# Mutating a minibinder against a nucleotidyltransferase family protein

The target was a nucleotidyltransferase family protein.

Target sequence: MDTEKKLAALVKIAEILNQNGITWAVGASSLLYIKGITHDFHDIDIMISENDVEKVKALLSDYETLQQRIPNAQYKSKAFLEYMIEGIEFDIIAGFTIVAEDVEHYFPLKKENIKEITFIDNMPIPLQSVEEWKTYYSLMGKIEKAQMIELHLKD

Starting binder sequence: QIYKIEDLPFDYDPREIYLYGLAQGAFKKLGIKDKKEKEKLLEKIFDEIVKNFNEFGIGLSSKETEEYIAEKIKEELN

Modelled complex:
């Protein structure tokens, strides 16, 4: 799937989320791509407010869900919703929680934590920070990703 | 292309930033490019646009909403 089609799928979902007042932001690999840290991404990872979970389920109810995932003990997020949209996998996460060394690290998305935004085809795409994703990747044991972010921040 | 939300003329709200983005599209469609002119027009009409969207606009497509905003800009210019 080429990058332009992935971004078009993101814009389509962004329209639904934005017009319905959902508190959301892009994270993980698509964030790194948008920030110029990487040159490609596969899945689109979206954080939402815990208060919006049921509304998002209703808004996206016509899309195919992905139910065949092996549980990951490292992640105990309050909600983890997976959709196939326009051939692109979307992971939609509320109450993002990482288990590291038997400790639960809880990172809920809150409106006041969203500091940056980009526009794709005039559609606002709220962004998580690369600083918080450096922390998340470090906790997840994804050291190469954390180091890529660290190098970016020194520039 | 990356904007800080603190630099926007209003507090962050998902619907308001959505409408702000559509307003930029409406200005482009109408040939209004001057930053200060756009800011002054929005200062006059943006609260009304937000209120009307919350009351009537949730079922509209982004194209329909952009067209509504363009009509409000035209009314203010007259």
């Amino acid at each position: 799937m080429d990058t332009e089609k992935k971004l078009a799928a993101l814009v389509k979902i962004a329209e639904i989320l934005n017009q319905n007042g959902i508190t959301w932001a892009v994270g993980a690999s698509s964030l790194l791509y948008i920030k110029g840290i990487t040159h490609d991404f596969h899945d689109i990872d979206i954080m939402i407010s815990e208060n919006d979970v049921e509304k998002v389920k209703a808004l996206l109810s016509d899309y195919e869900t992905l139910q065949q995932r092996i549980p990951n003990a490292q992640y105990k997020s309050k909600a983890f919703l997976e959709y196939m949209i326009e051939g692109i996998e979307f992971d939609i996460i509320a109450g993002f929680t990482i288990v590291a060394e038997d400790v639960e690290h809880y990172f809920p998305l809150k409106k006041e934590n969203i500091k940056e935004i980009t526009f794709i085809d005039n559609m606002p795409i709220p962004l998580q920070s690369v600083e918080e994703w450096k922390t998340y990747y470090s906790l997840m044991g994804k050291i190469e990703k954390a180091q890529m972010i660290e190098l970016h921040l020194k520039d | 292309q990356i904007y800080k939300i603190e630099d926007l003329p209003f507090d962050y709200d998902p619907r308001e930033i959505y409408l702000y983005g559509l307003a930029q599209g409406a200005f482009k469609k109408l040939g209004i490019k001057d930053k200060k002119e756009k800011e002054k027009l929005l200062e006059k009409i943006f609260d009304e646009i937000v209120k009307n969207f919350n009351e009537f606009g949730i079922g509209l497509s982004s194209k329909e909403t952009e067209e509504y905003i363009a009509e409000k800009i035209k009314e203010e210019l007259n």

All structures and binding effects described here were computed, and none was measured.

## The N-terminal loop and the first helix

I5V was predicted to be beneficial for binding to the target. In the binder's N-terminal loop, valine kept isoleucine's packing against target Ile114, Lys115, Glu116 and Ile117, and its backbone hydrogen bond with Lys115. Binder Tyr12 gained contact with target Ile117, so the smaller side chain may have let the loop settle more closely. This variant became the template, the best design so far and the base for further mutations.

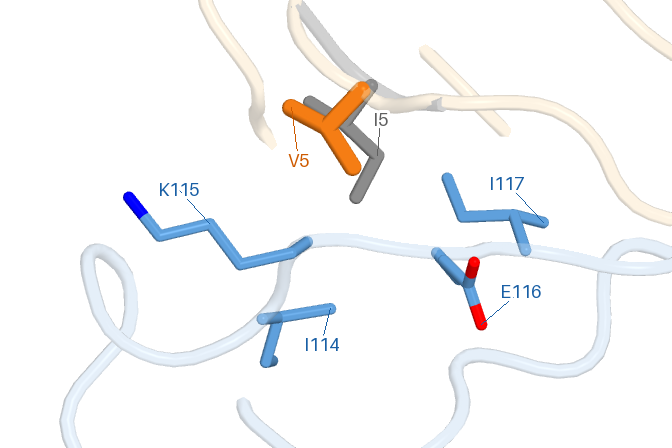
I5V, with the old side chain in gray, the new one in orange, and target Ile114, Lys115, Glu116 and Ile117 in blue. Only one of the repeated predictions is pictured each time, with dashes for its possible hydrogen bonds; the text follows the consensus of the predictions, so the two can differ.

The modelled affinity with R15S trailed that of the template by a wide margin. Arg15, in the binder's first helix, had hydrogen-bonded to the backbone of target Gln19 and lain against Asn20 and Gly21. Serine only grazed target Asn18 and Gly21. The lost reach apparently outweighed any relief from removing a positive charge near target Lys55.

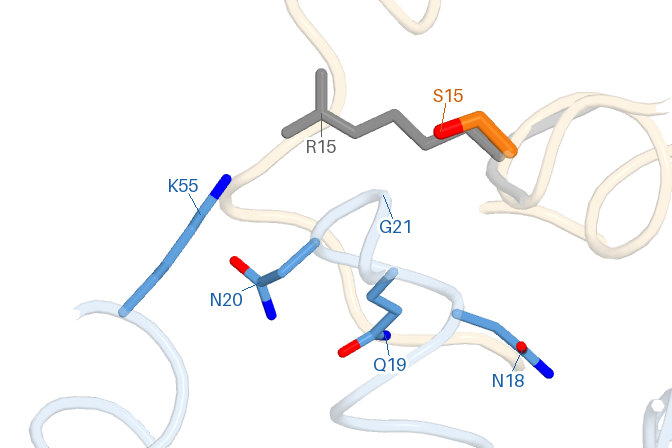
R15S beside target Asn18, Gln19, Asn20, Gly21 and Lys55.

In the predictions, I2R+Y12Q appeared to compromise binding severely. Binder Ile2 had rested on target Lys35, Glu116 and Leu127, and binder Tyr12 on target Lys111, Ile114 and Ile117. The variant could not be placed reliably on the target. Losing nonpolar packing at these loop positions was a plausible cause, though neither mutation could be singled out.

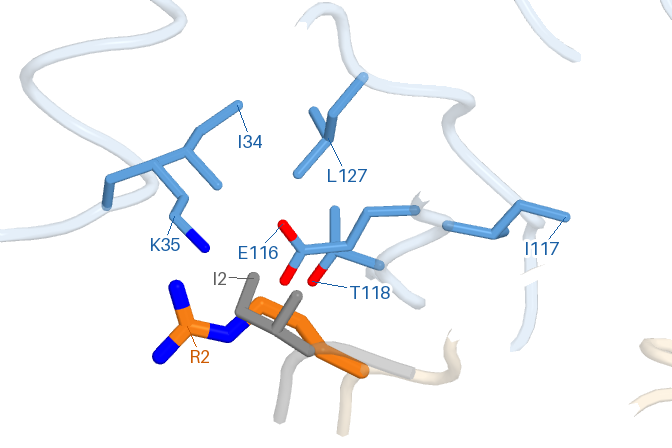
I2R with target Lys35, Glu116, Leu127 and their neighbours.

The affinity prediction for I17V+L22K showed no real departure from the template, which was retained. In the first helix, binder Val17 covered the same target residues as isoleucine had: Ile117, Phe119 and Pro124. Binder Lys22, like the leucine before it, only brushed the target loop around Asn122. Binder Ser62 lost its packing against target Glu15.

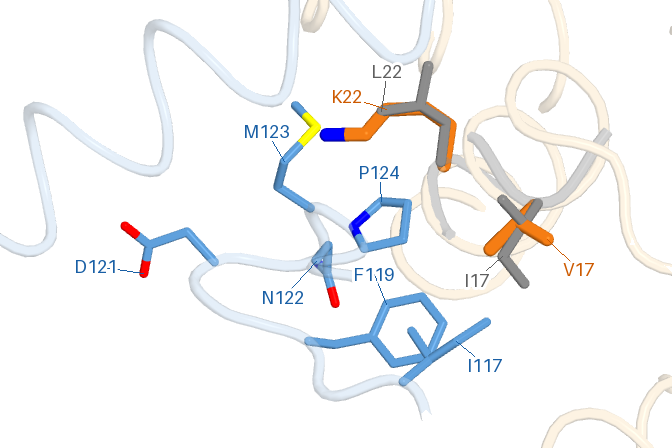
I17V+L22K with target Ile117, Phe119 and Asp121 through Pro124.

Relative to the template, K4I was expected to be detrimental to binding. Binder Lys4 had scarcely reached target Lys115, whereas isoleucine lay against Glu116 and Thr118. Binder Gln1 then shifted its hydrogen bonding from target Thr118 to Asp121, and binder Ile2 traded target Lys35 and Glu116 for Ile120. The new packing seemed to pull the terminus out of a better arrangement.

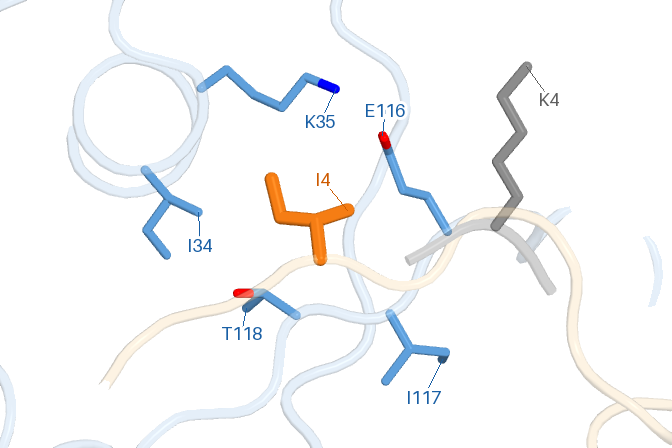
K4I near target Glu116, Ile117 and Thr118, with the old binder laid onto the new pose.

For binding to the target, Q1A+D13P+Y18S was computed to be highly detrimental. No dependable complex emerged. In the template, binder Gln1 had bonded through its backbone to target Thr118, and binder Asp13 had just reached target Lys111. Binder Tyr18 had covered target Asn18, Gln19 and Met123 and hydrogen-bonded to Gln19. Removing that ring or stiffening the loop with proline could each have contributed.

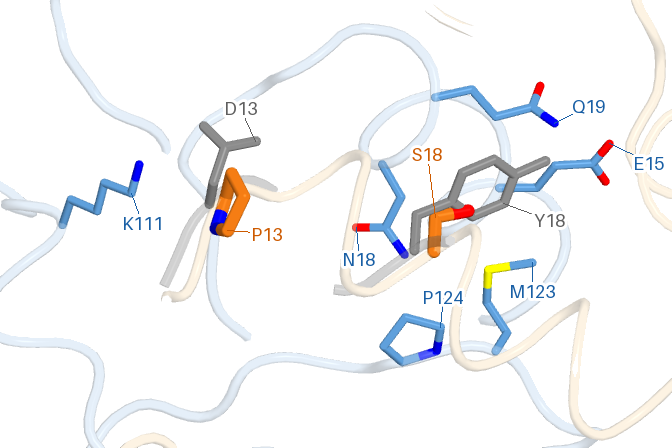
Y18S and D13P with target residues including Asn18, Gln19, Lys111 and Met123.

The predicted affinity conferred by Y12R fell far below the template's. The binder's tyrosine had packed against target Lys111, Ile114 and Ile117, while arginine gave this up and brought a positive charge near target Lys115. Binder Ile2, Val5 and Arg15 also lost some packing. This single mutation suggested that a hydrophobic patch bordered by lysines was a poor place for a cation.

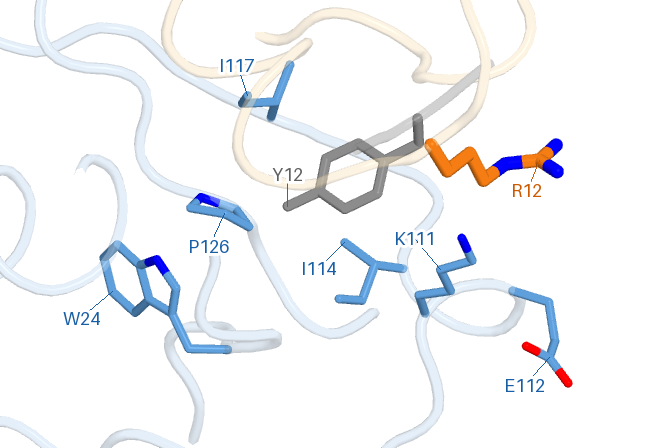
Y12R among target Trp24, Lys111, Glu112, Ile114, Ile117 and Pro126.

As modelled, I2M+Y18H appeared to weaken binding greatly. Binder Met2 kept isoleucine's partners and added target Ile34 and Thr118. Binder His18 retained tyrosine's packing but not its hydrogen bond to target Gln19, and binder Arg15 lost its bond to that residue too. New contacts with target Phe119 did not compensate. A looser hold on Gln19 may have mattered, but the mutations were not tested apart.

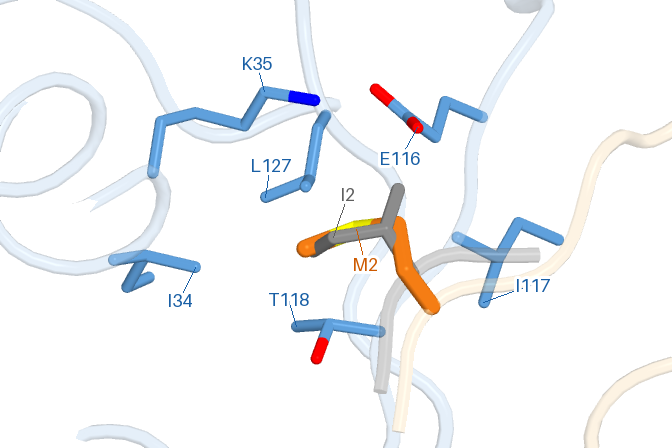
I2M with target Ile34, Lys35, Glu116 through Thr118, and Leu127.

Computed affinity for G21N+G25T was about level with the template, and the pair was not kept. Both glycines in the binder's first helix had hardly met the target. Binder Asn21 now leaned on target Phe119 and bonded to the backbone of target Asn122, a residue that binder Thr25 also hydrogen-bonded. Packing lost at binder Ile2, Ile17 and Ser62 may have cancelled these gains.

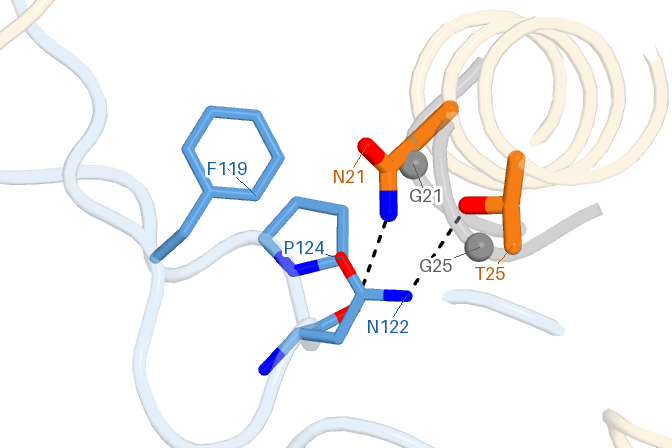
G21N+G25T facing target Phe119, Asn122 and Pro124.

Q1L+Y12F was predicted to be far worse for binding than the template. Binder Leu1 kept the backbone bond to target Thr118, and binder Phe12 kept all of tyrosine's packing partners. Elsewhere, binder Val5, Ile17 and Phe53 lost contact with target Ile114, Phe119 and Gln19, respectively. The contacts at the mutated positions did not explain so large a decline, and the missing hydroxyl could not be blamed alone.

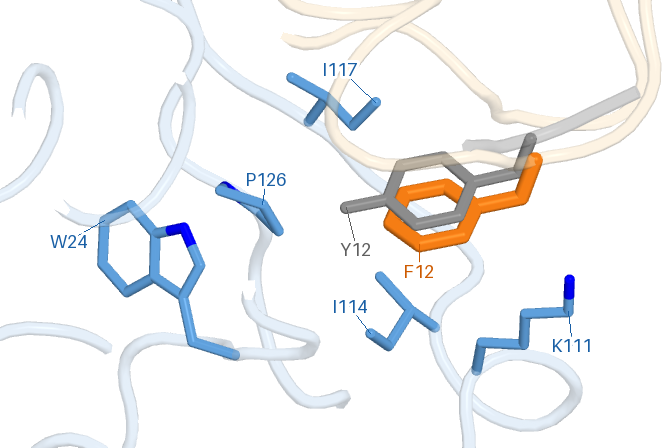
Y12F among target Trp24, Lys111, Ile114, Ile117 and Pro126.

I2M+Y3I+V5W was strongly detrimental to modelled binding. Binder Met2 exchanged target Lys35 for Thr118, while binder Ile3 preserved tyrosine's backbone bond with target Ile117 and its contact with Phe119. Binder Trp5 still bonded to target Lys115 but no longer packed against Glu116 or Ile117. Tryptophan may have been too bulky, consistent with the earlier gain from valine, although its effect was not isolated.

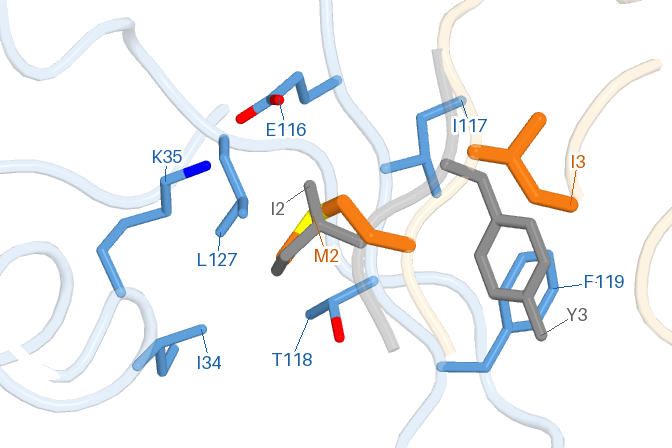
I2M and Y3I with target residues including Glu116 through Phe119 and Leu127.

## The first helix and the edges of the interface

The expected affinity with F10L+R15K+K63E roughly equalled that of the template, which stayed in place. Binder positions 10 and 63 had no lasting target contact before or after. Binder Lys15 lost arginine's hydrogen bond but lay along target Gln19, Asn20 and Gly21. Set beside R15S, this suggested that a long side chain spanning that stretch mattered more than the bond itself.

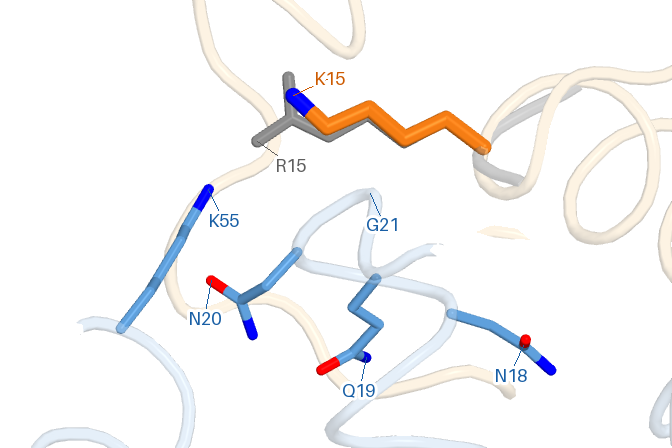
R15K beside target Asn18 through Gly21 and Lys55.

By computation, Q1F+Y12E+I17L appeared to impair binding heavily. Binder Phe1 kept the backbone bond to target Thr118. Binder Glu12 touched target Lys111 but lost Ile114 and Ile117, and binder Leu17 lost target Phe119, which binder Tyr20 picked up. In this combination, a charge complementary to the nearby lysines seemed no substitute for the aromatic ring.

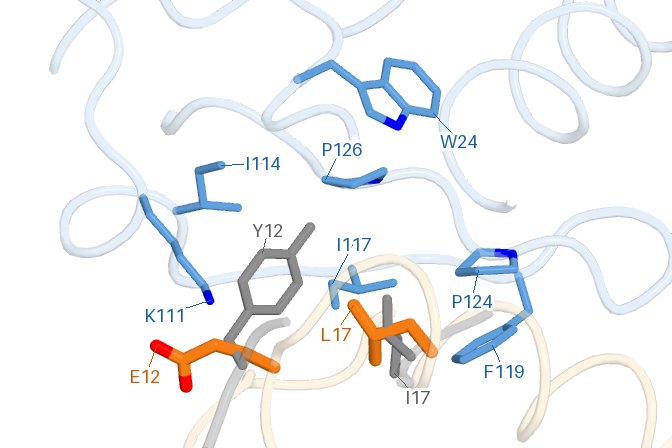
I17L and Y12E with target residues including Lys111, Ile114, Ile117, Phe119 and Pro124.

The affinity prediction for I17V+L60K was an improvement over the template. Binder Val17 again held target Ile117, Phe119 and Pro124. In the loop before the binder's third helix, Leu60 had only skimmed target Gln19, whereas Lys60 hydrogen-bonded to it through its own backbone. Since I17V had been neutral alongside L22K, this bond was a plausible source of the gain, but L60K was never tested alone. Both mutations entered the template.

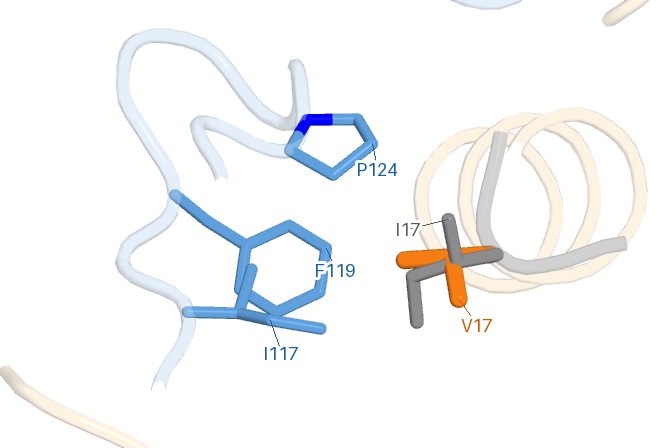
I17V against target Ile117, Phe119 and Pro124.

Relative to that template, E16V+K28E+E71K was expected to benefit binding. In the first helix, binder Lys28 had made no persistent target contact, but Glu28 hydrogen-bonded to target Asn122, whose amide can donate to a carboxylate. Binder positions 16 and 71 remained without stable target contacts, although they could have acted through helix stability or charge. All three mutations were carried forward.

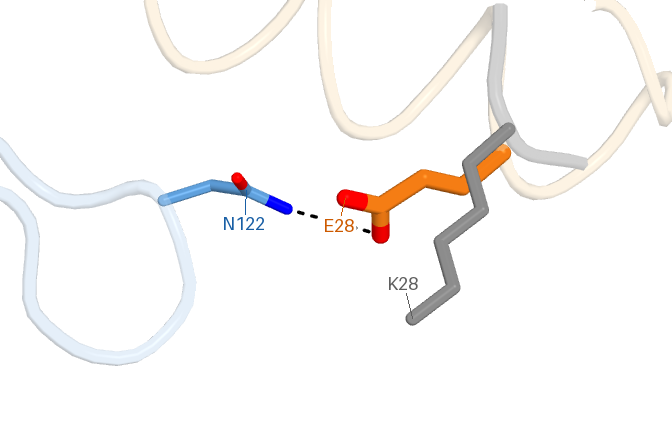
K28E next to target Asn122.

For binding to the target, Q1H was predicted to be neutral, and it was not adopted. Histidine at the binder's terminus made the same backbone hydrogen bond to target Thr118 as glutamine. A main-chain interaction would be expected to survive such a swap.

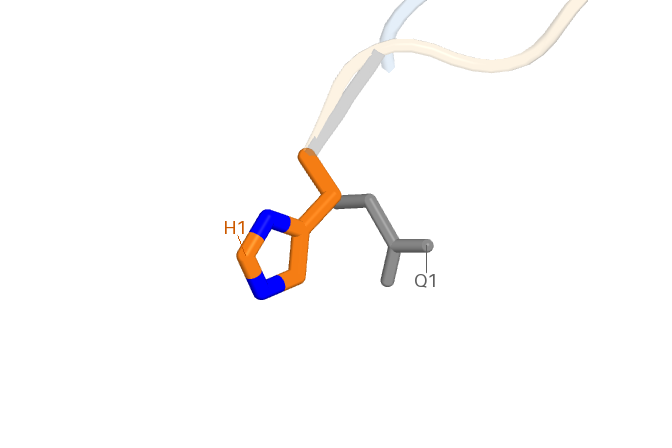
Q1H, with no target residue close enough to be drawn.

The computed affinity of I2W+V17W+S62K trailed that of the template. Binder Trp2 contacted target Lys35 and Thr118 in place of Glu116 and Leu127, and binder Trp17 traded target Phe119 for Ile117. In the third helix, binder Lys62 lost serine's side-chain hydrogen bond to target Glu15 while reaching Met123 and the backbone of Asp121. The larger side chains found new partners, but perhaps at the cost of better-fitting ones.

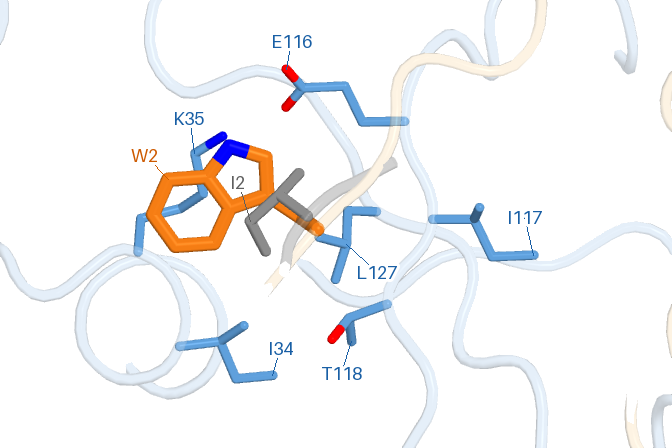
I2W near target Ile34, Lys35, Glu116 through Thr118, and Leu127.

In the model, E28N appeared to be neutral, so the template kept Glu28. Binder Asn28 made only glancing contact with target Asn122, without the hydrogen bond. Losing that bond at no clear cost cast doubt on it as the explanation for the gain from E16V+K28E+E71K.

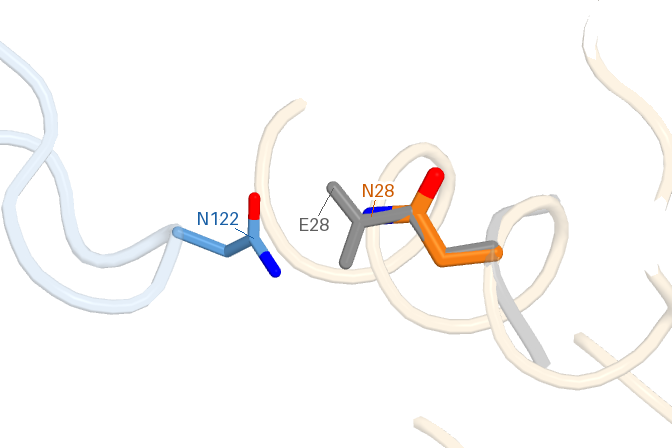
E28N next to target Asn122.

Predicted affinity for D13S+R15L+V17L showed a decline from the template. Binder Ser13 lost aspartate's salt bridge with target Lys111. Binder Leu15 touched target Gln19 but lacked arginine's hydrogen bond and its reach to Asn20 and Gly21. Binder Leu17 added target Ile117 to valine's contacts, which apparently did not offset those losses.

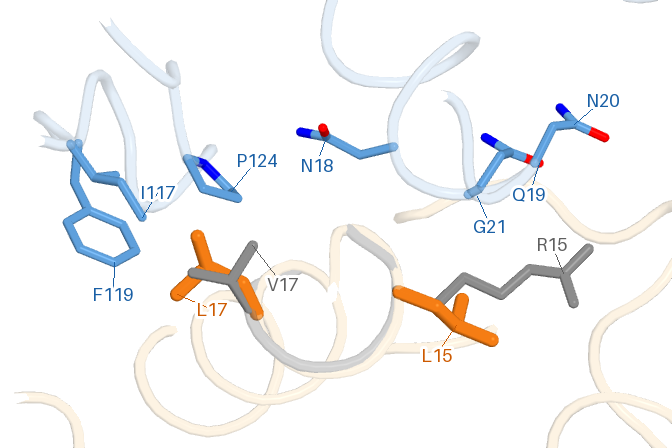
R15L and V17L with target Asn18 through Gly21, Ile117, Phe119 and Pro124.

## The whole interface

The best design was the last template, carrying I5V+E16V+I17V+K28E+L60K+E71K. It was predicted to bind far better than the starting design, and its interface was modelled with confidence.

Final binder sequence: QIYKVEDLPFDYDPRVVYLYGLAQGAFEKLGIKDKKEKEKLLEKIFDEIVKNFNEFGIGKSSKETEEYIAKKIKEELN

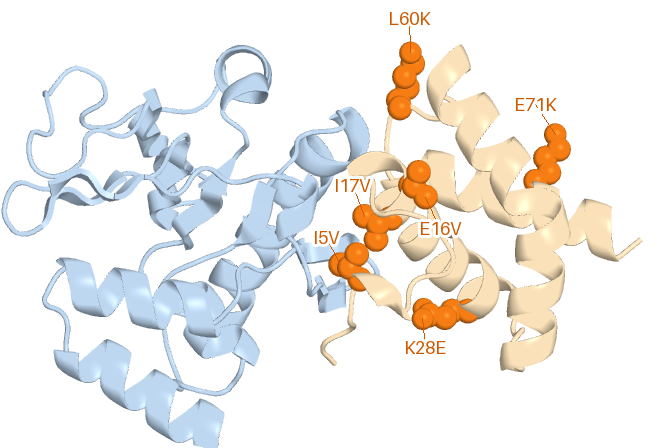
The final complex, with the target in pale blue, the binder in pale orange and the side chains that differ from the start as orange spheres.

The predictions favored a binder whose N-terminal loop ran along target Ile114 through Phe119, held by backbone hydrogen bonds from binder positions 1, 3 and 5. Valine was preferred to isoleucine at position 5, and every variant that replaced binder Ile2 or Tyr3 fared worse, always in combination with other mutations. Tyrosine was favored at binder position 12, over target Lys111, Ile114 and Ile117, with binder Asp13 pairing with that lysine. All variants lacking Tyr12 fell sharply, though only arginine was tested alone.

In the binder's first helix, the predictions favored a long, basic residue at position 15 to span target Gln19 through Gly21, and a compact, branched hydrophobic residue at 17 against target Phe119 and Pro124. They also favored keeping binder Tyr18 bonded to target Gln19 and binder Ser62 bonded to target Glu15, on the evidence of combined mutations. The improved variants brought in binder Lys60 and Glu28, although asparagine served about equally at 28.

The predictions disfavored isoleucine at binder position 4, charge at 12 and a short side chain at 15, as well as combinations placing tryptophan at 2, 5 or 17. Added hydrogen bonds around target Asn122 brought no dependable benefit, and new contacts generally failed to improve predicted binding when they displaced established ones.